# Editing a minibinder against a PIN family toxin

The target is a PIN family protein from Actinomycetes, the toxin component of a toxin-antitoxin system.

Target sequence: MRPEFFLDRCLGRKIAQELRGKGWTVHLVADVFPDDGQETSDTDWIAHGISRGWALLTQDDRIRYRASELAALADGTRVPFCLSSAKLTAAAKVDRFIAAGDDIRRAIQRGGPAFCRVYEDRVERKWP

Starting binder sequence: GRLARELVVEFARFERMVGPRSIRRTIASLQRDAEEMVADPDYRDSPEYRRDMEFILREFRAARRAFEASMRRRGAR

Here is the predicted structure of the unmutated complex.
């Protein structure tokens, strides 16, 4: 099964373009929601991605502590992947996703409920 | 508050999926991670973000206390 990904708005178009250049199927919050997703809540974009069967890429660890996001993650077979640091350059973020790509695909195959953190070249399941 | 009550509901649902030992471990791990995020200088470079995480941690702790009390009343270990 070839996974599709949904990028948190904060990751941005440059990261999406670079991942697409490496053959990843990537959807952007800005392309799915009105006004480039500027008013779209975390609840809304996460629920959308889960309903579409997309794996989530984010840099915001807070999503696993909000009840509505937790409920959506607990129900889904989709795994969110959160960068271990938001203070990386766009190029470094791309490098991490690419370097961890095999771990990401394996975690998707294993399925949810899960929350994974993406380090330099690996994935760590932080939940459950 | 409201977040804590909602979290208790989700903990109970999660317990049905994974069992009482697994949910205890998961809650402990999530709390430890939240505590680390509150303590992390990178997460505290925004007053708004820091306040949000501190609120989340308070609500999470309240939810954990309520949920664990419920487990004891039900005899779950």
């Amino acid at each position: 099964m070839r996974p599709e990904f949904f990028l948190d708005r904060c990751l941005g178009r440059k990261i999406a373009q670079e991942l697409r250049g490496k053959g990843w199927t990537v959807h952007l919050v800005a392309d799915v929601f009105p006004d480039d997703g500027q008013e779209t809540s975390d609840t809304d974009w996460i629920a959308h991605g889960i309903s579409r069967g997309w794996a989530l890429l984010t840099q915001d660890d807070r999503i696993r502590y909000r009840a509505s996001e937790l409920a959506a993650l607990a129900d889904g077979t989709r795994v969110p992947f959160c960068l271990s640091s938001a203070k990386l350059t766009a190029a470094a973020k791309v490098d991490r996703f690419i370097a961890a790509g095999d771990d990401i695909r394996r975690a998707i195959q294993r399925g949810g409920p899960a929350f994974c953190r993406v380090y330099e070249d690996r994935v760590e399941r932080k939940w459950p | 508050g409201r977040l804590a009550r909602e979290l208790v509901v989700e903990f109970a649902r999660f317990e049905r999926m994974v069992g009482p030992r697994s949910i205890r471990r998961t809650i402990a791990s999530l709390q430890r991670d939240a505590e680390e995020m509150v303590a992390d200088p990178d997460y505290r470079d925004s007053p708004e973000y820091r306040r949000d995480m501190e609120f989340i941690l308070r609500e999470f702790r309240a939810a954990r206390r309520a949920f664990e009390a419920s487990m004891r009343r039900r005899g779950a270990r």

All structures and binding outcomes here are computed predictions, and none has been measured.

## Trial 1: L3Y and E10Y

Both edits fall in the binder's first helix, where L3 grazes target Y65 and A67, and E10 grazes target A67, L70 and A71. Predicted affinity for the double variant stays about the same.

Y3 hydrogen-bonds to the backbone of target Y65, and Y10 settles against A67, L70 and A71. Aromatic rings can cover such small nonpolar residues, but the fuller contact brings no clear net gain. The starting binder remains the best design so far.

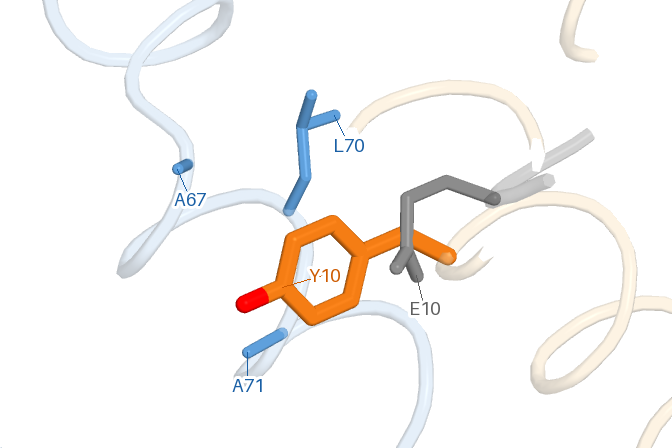
E10Y beside target A67, L70 and A71, with the old side chain in gray, the new one in orange and target residues in blue. The close-ups each come from a single predicted structure, whose polar contacts are dashed; the text follows the consensus of the predictions, so the two can differ.

## Trial 2: T26V and R44F

T26, in the binder's second helix, rests against target W127, while R44, in a binder loop, has no lasting contact with the target. Predicted binding under these edits is improved, and both are carried forward.

V26 stays against W127, and F44 brushes target K87. Elsewhere, binder D33 gains a salt bridge to target K126, and binder Y43 and D45 meet target S84 and A86, respectively. The gain may come from a better seated loop or a changed fit against the tryptophan; the paired edits cannot be separated.

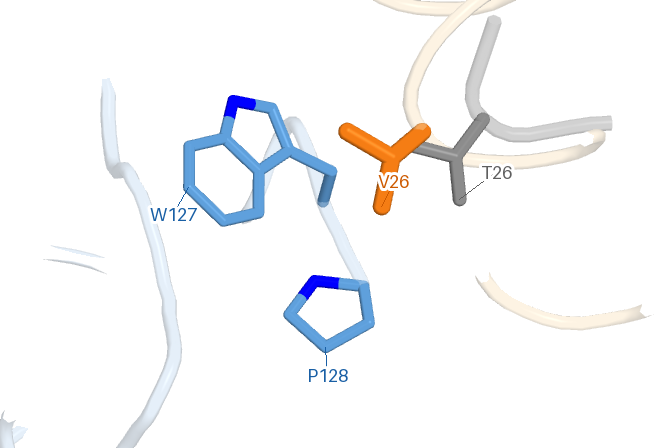
T26V with target W127 and P128.

## Trial 3: L30E and F60V

L30, in the binder's second helix, touches target R64, Y65 and W127, and its backbone hydrogen-bonds to Y65. F60, in the third helix, also lies against Y65. With both edits, the binder is predicted to bind the target more readily, and this becomes the best design so far.

E30 forms a salt bridge with R64 and a hydrogen bond with Y65, while the smaller V60 only skims Y65. In the first helix, binder L7, E10 and F11 gain contact with W127 as contacts with target A67, L70 and A74 are lost. A carboxylate plausibly suits the neighboring arginine and tyrosine better than leucine does, although this trial does not isolate it.

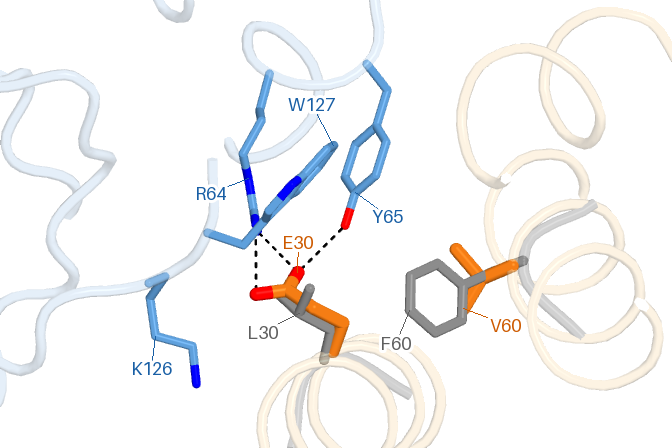
L30E and F60V with target R64, Y65, K126 and W127, the old binder laid onto the new pose.

## Trial 4: V26S

Binder V26 lies against target W127. Predicted affinity for the V26S variant goes up, and the edit is kept.

Serine preserves the W127 contact and adds a hydrogen bond to the backbone of target P128. Binder E10 also gains a salt bridge to target R64, while binder S29 loses its hydrogen bond to target K126. The original threonine had a hydroxyl but showed no bond to P128, so serine's small, unbranched shape may be what lets it reach.

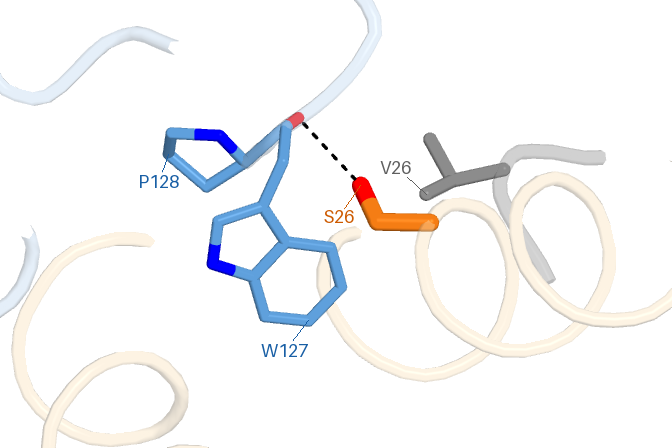
V26S with target W127 and P128.

## Trial 5: L3Y and I56F

Binder L3 now touches target Y65, and I56, in the third helix, sits against target R62 and Y65. Binding under these edits is predicted to be severely impaired, and neither is kept.

Y3 again hydrogen-bonds to the Y65 backbone, and F56 retains both of isoleucine's partners. However, binder L7, R13 and F14 lose contact with target Y65, A74 and L73, respectively. Two larger rings may crowd Y65. The earlier tolerance of L3Y casts suspicion on I56F, but that result came from a different design.

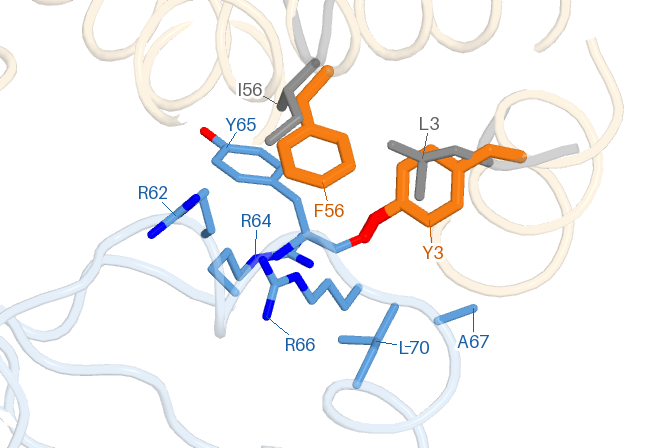
I56F and L3Y with target R62, R64, Y65, R66, A67 and L70.

## Trial 6: Y43L

Y43, in the binder's loop, hydrogen-bonds to target D61 and the S84 backbone, and lies along S84 and S85. With Y43L, the binder is expected to bind much as before, so tyrosine stays.

Leucine gives up those hydrogen bonds but keeps the S85 contact and forms a backbone-to-backbone hydrogen bond with target A86. The new bond may offset the losses, as well as the closer approach of binder D33 to the like-charged D61.

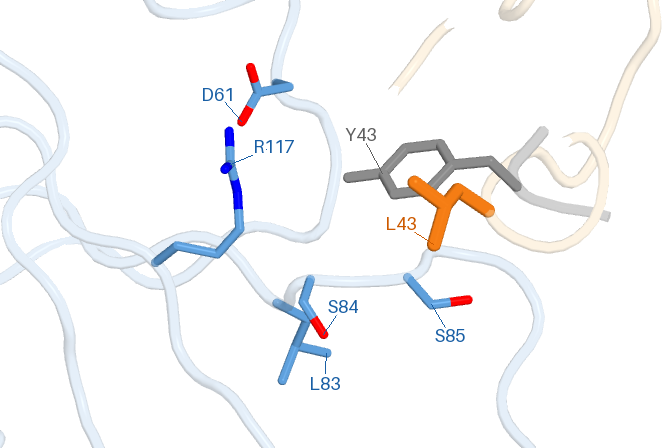
Y43L with target D61, L83, S84, S85 and R117.

## Trial 7: Y49I

Y49, in the binder's third helix, leans on target R62 and hydrogen-bonds to the backbone of target D61. Predicted affinity for the Y49I variant goes down, and the edit is dropped.

Isoleucine still touches R62 but has no hydroxyl to offer D61, and contacts along the first helix rearrange. Tyrosine probably fits better because it combines a flat surface for the arginine with a polar tip.

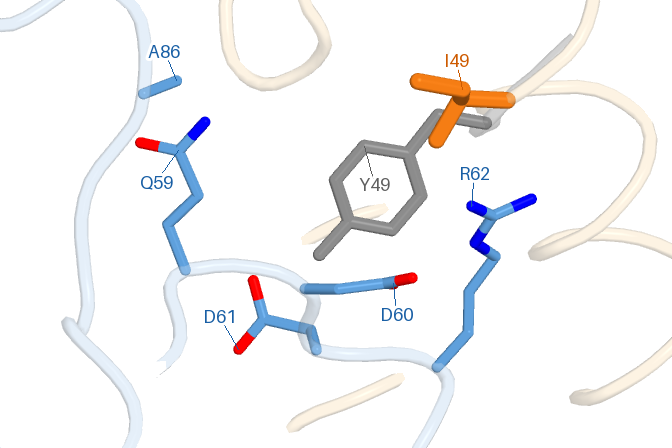
Y49I with target Q59, D60, D61, R62 and A86.

## Trial 8: V60D

In the best design so far, binder V60 sits against target Y65. Modelled binding under V60D is impaired, so valine stays.

Aspartate still reaches Y65, while binder L3 loses that residue and binder F14 loses target L73. The likely cost is that of shielding a charge from water beside an aromatic ring, with no salt bridge in return.

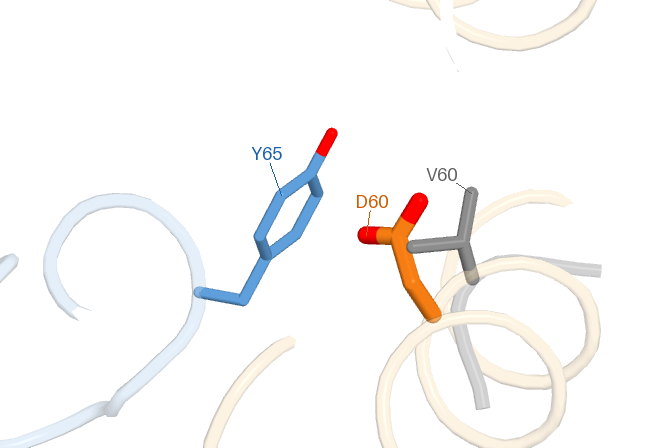
V60D beside target Y65.

## Trial 9: E6P

E6, in the binder's first helix, touches target L70. With E6P, the binder is predicted to bind far less readily, and the edit is discarded.

Proline makes no persistent target contact. Farther along the helix, binder E10 loses target R64 and W127, and binder R13 loses target A74. Proline lacks the amide hydrogen that a helix needs, so a distorted backbone is the probable cause.

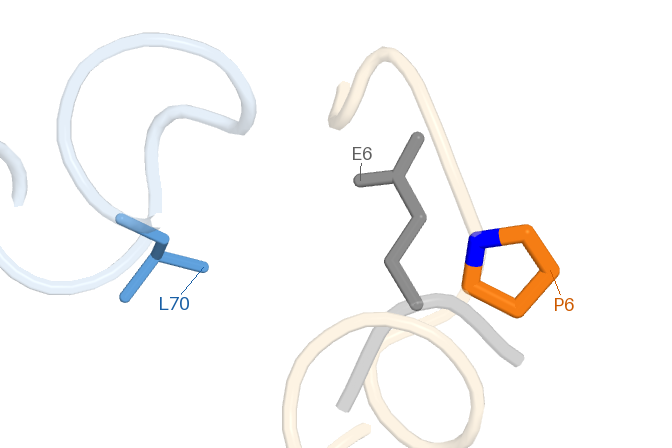
E6P near target L70.

## Trial 10: D52L

D52, in the binder's third helix, lies against target R62 and forms a salt bridge with it. Predicted affinity for the D52L variant falls sharply, and aspartate is retained.

Leucine keeps the contact but cannot pair with the charge, and several first-helix contacts also disappear. The result suggests that R62 needs an acidic partner as well as nonpolar cover.

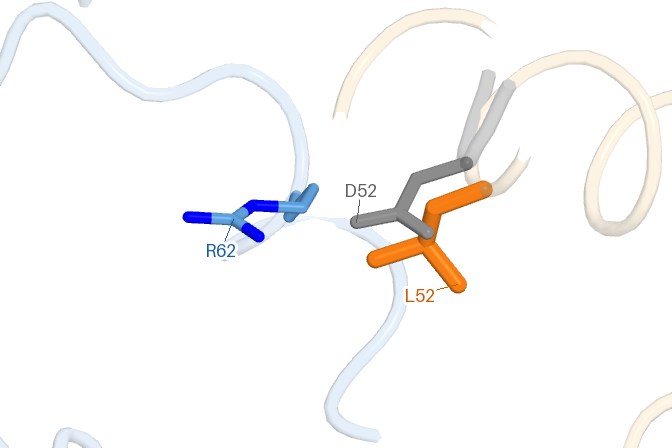
D52L beside target R62.

## Trial 11: L3W and D45P

Binder L3 touches target Y65, and D45, in the binder's loop, touches target A86. Predicted binding under this pair is impaired, and neither edit is carried forward.

W3 hydrogen-bonds to the Y65 backbone and meets target R66, while P45 only brushes A86 and K87. Binder E10 trades target R64 and W127 for A67, L70 and A71. Either the bulky indole or a stiffened loop could be responsible.

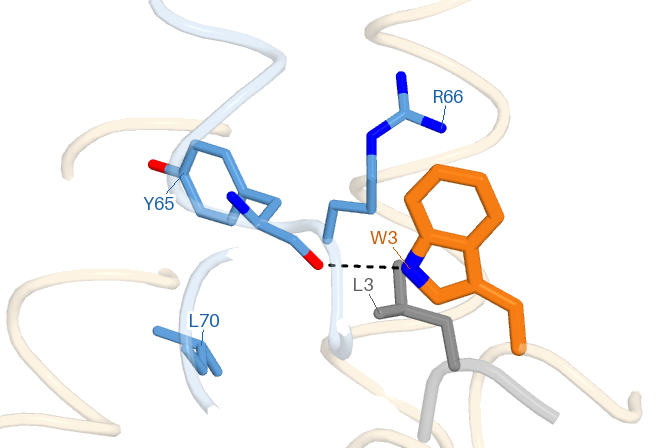
L3W with target Y65, R66 and L70.

## Trial 12: E10L

Binder E10 forms a salt bridge with target R64 and touches target W127. With E10L, the binder is expected to bind far less readily, so glutamate stays.

Leucine contacts target L70 instead, and binder F11 loses W127. The missing charge may contribute, but the contacts do not fully explain so large a drop. Tyrosine was tolerated here alongside L3Y in the starting binder, which lacked this salt bridge.

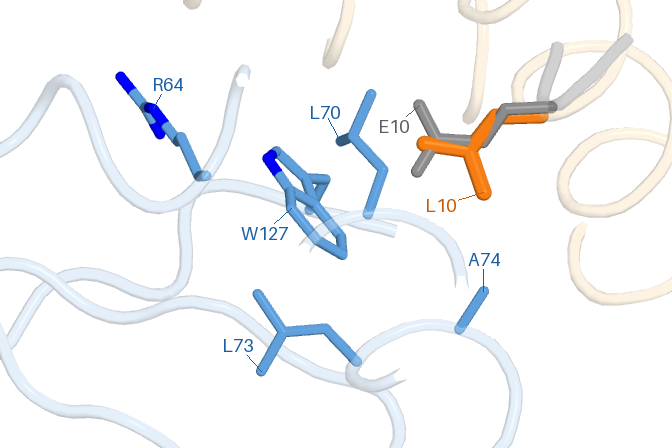
E10L with target R64, L70, L73, A74 and W127.

## Trial 13: F11L and I56L

F11, in the binder's first helix, rests on target W127, and binder I56 lies against target R62 and Y65. Predicted affinity for the double variant drops steeply, and both edits are dropped.

The leucines keep those partners, although binder L3 and L7 lose Y65 and binder E10 loses target R64. Shape may matter more than hydrophobicity, since leucine offers neither phenylalanine's flat ring nor isoleucine's branching. Neither edit can be singled out.

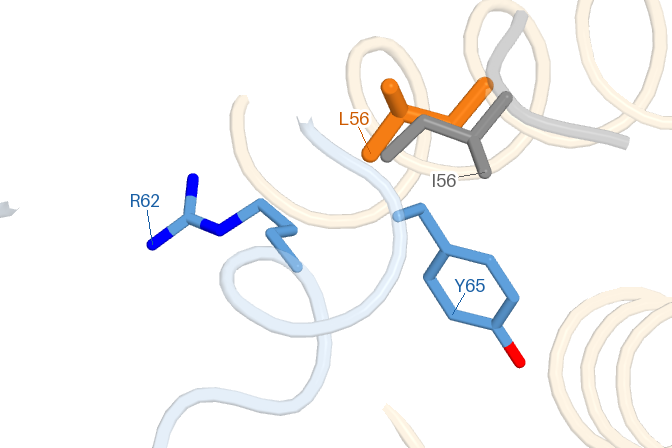
I56L with target R62 and Y65.

## Trial 14: R13T

R13, in the binder's first helix, touches target A74. Predicted binding under R13T is essentially preserved, and the best design so far is unchanged.

The shorter threonine holds no regular contact with the target. Arginine's contact with A74 therefore appears to contribute little.

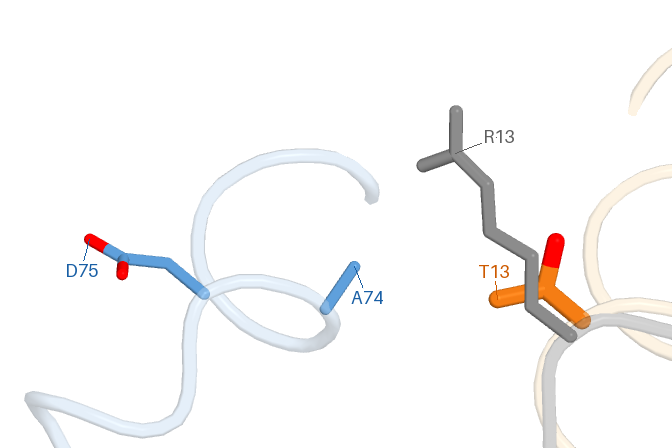
R13T near target A74 and D75.

## Trial 15: E48L

E48, in the binder's third helix, makes only glancing contact with target R62. With E48L, the binder is predicted to bind about as before, and the edit is not adopted.

Leucine is just as loosely engaged, and binder D42 gains a salt bridge to target K87. Unlike binder D52, this position seems too far from R62 for its charge to matter much.

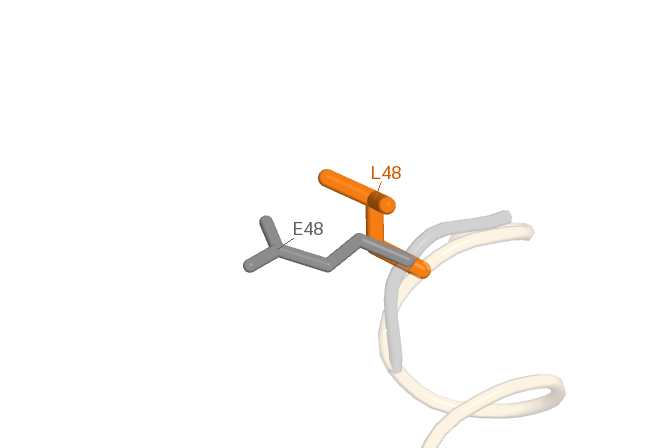
E48L, with no target residue close enough to be drawn.

## Trial 16: V60F

This edit restores the starting phenylalanine where binder V60 touches target Y65. Predicted affinity for the V60F variant goes up, and the edit is kept.

F60 reaches both Y65 and target W127, and spanning these aromatics probably explains its advantage over valine and aspartate. This also suggests that L30E drove the gain in trial 3. Binder E10 moves to target A67 and L70 and gives up its salt bridge to R64, so that bridge is evidently dispensable here.

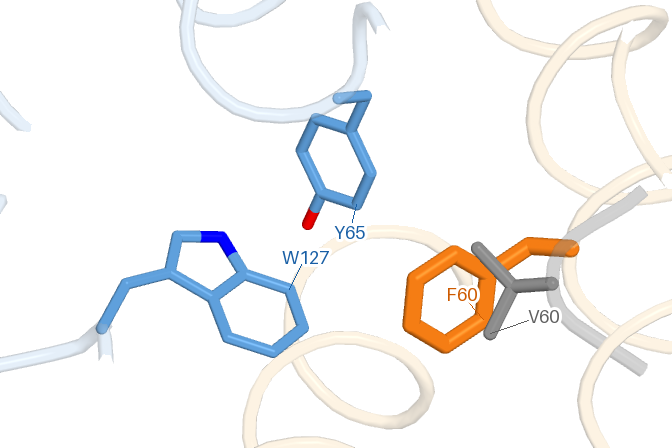
V60F with target Y65 and W127.

## Trial 17: I27N

I27, in the binder's second helix, lies against target W127. Predicted binding under I27N is severely impaired, and isoleucine stays.

The variant has no reliably predicted binding arrangement, so its contacts cannot be interpreted. A polar amide may be a poor neighbor for the tryptophan, or it may unsettle the binder's own fold.

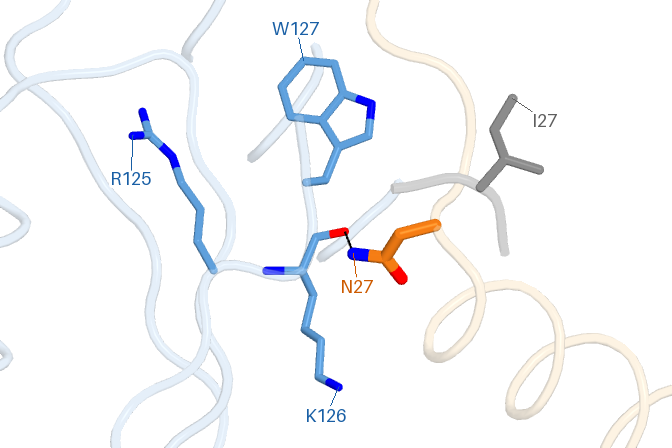
I27N with target R125, K126 and W127.

## What the target wants from a binder

The best design overall comes from trial 16 and differs from the start by T26S, L30E and R44F. It is predicted to bind far better than the starting binder, with a confidently modelled interface.

Final binder sequence: GRLARELVVEFARFERMVGPRSIRRSIASEQRDAEEMVADPDYFDSPEYRRDMEFILREFRAARRAFEASMRRRGAR

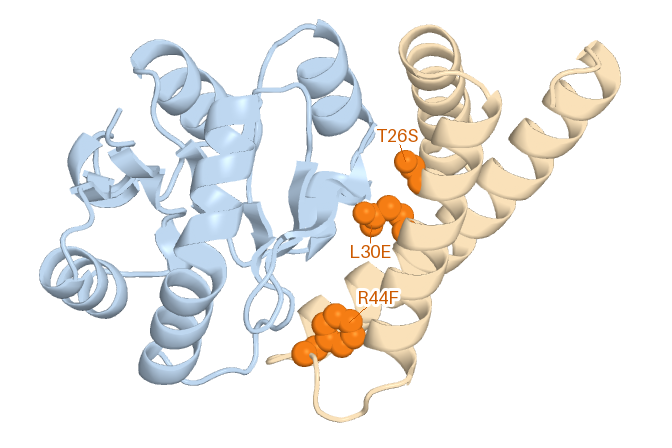
The final complex, with the target in pale blue, the binder in pale orange and side chains that differ from the start as orange spheres.

The predictions favor nonpolar cover for target Y65 and W127. Binder F60 spans both, F11, F14 and I27 adjoin W127, and I56 lies against Y65 and R62. I56 and F11 were changed only in paired edits, so their individual importance is less certain.

Around these aromatics, the predictions favor well-placed acids and hydroxyls. Binder D52 pairs with target R62, E30 with R64, and D33 with R64, R117 and K126. A small serine at binder position 26 reaches the target's P128 backbone, and tyrosine at 49 reaches target D61. Binder positions 13, 43 and 48 tolerate the substitutions tried.

The changes to avoid, on these predictions, are proline within the first helix, aspartate at binder position 60, asparagine at 27, isoleucine at 49, and leucine in place of the acids at 10 or 52. Larger aromatics at position 3 add a hydrogen bond, yet no variant carrying one is predicted to bind better.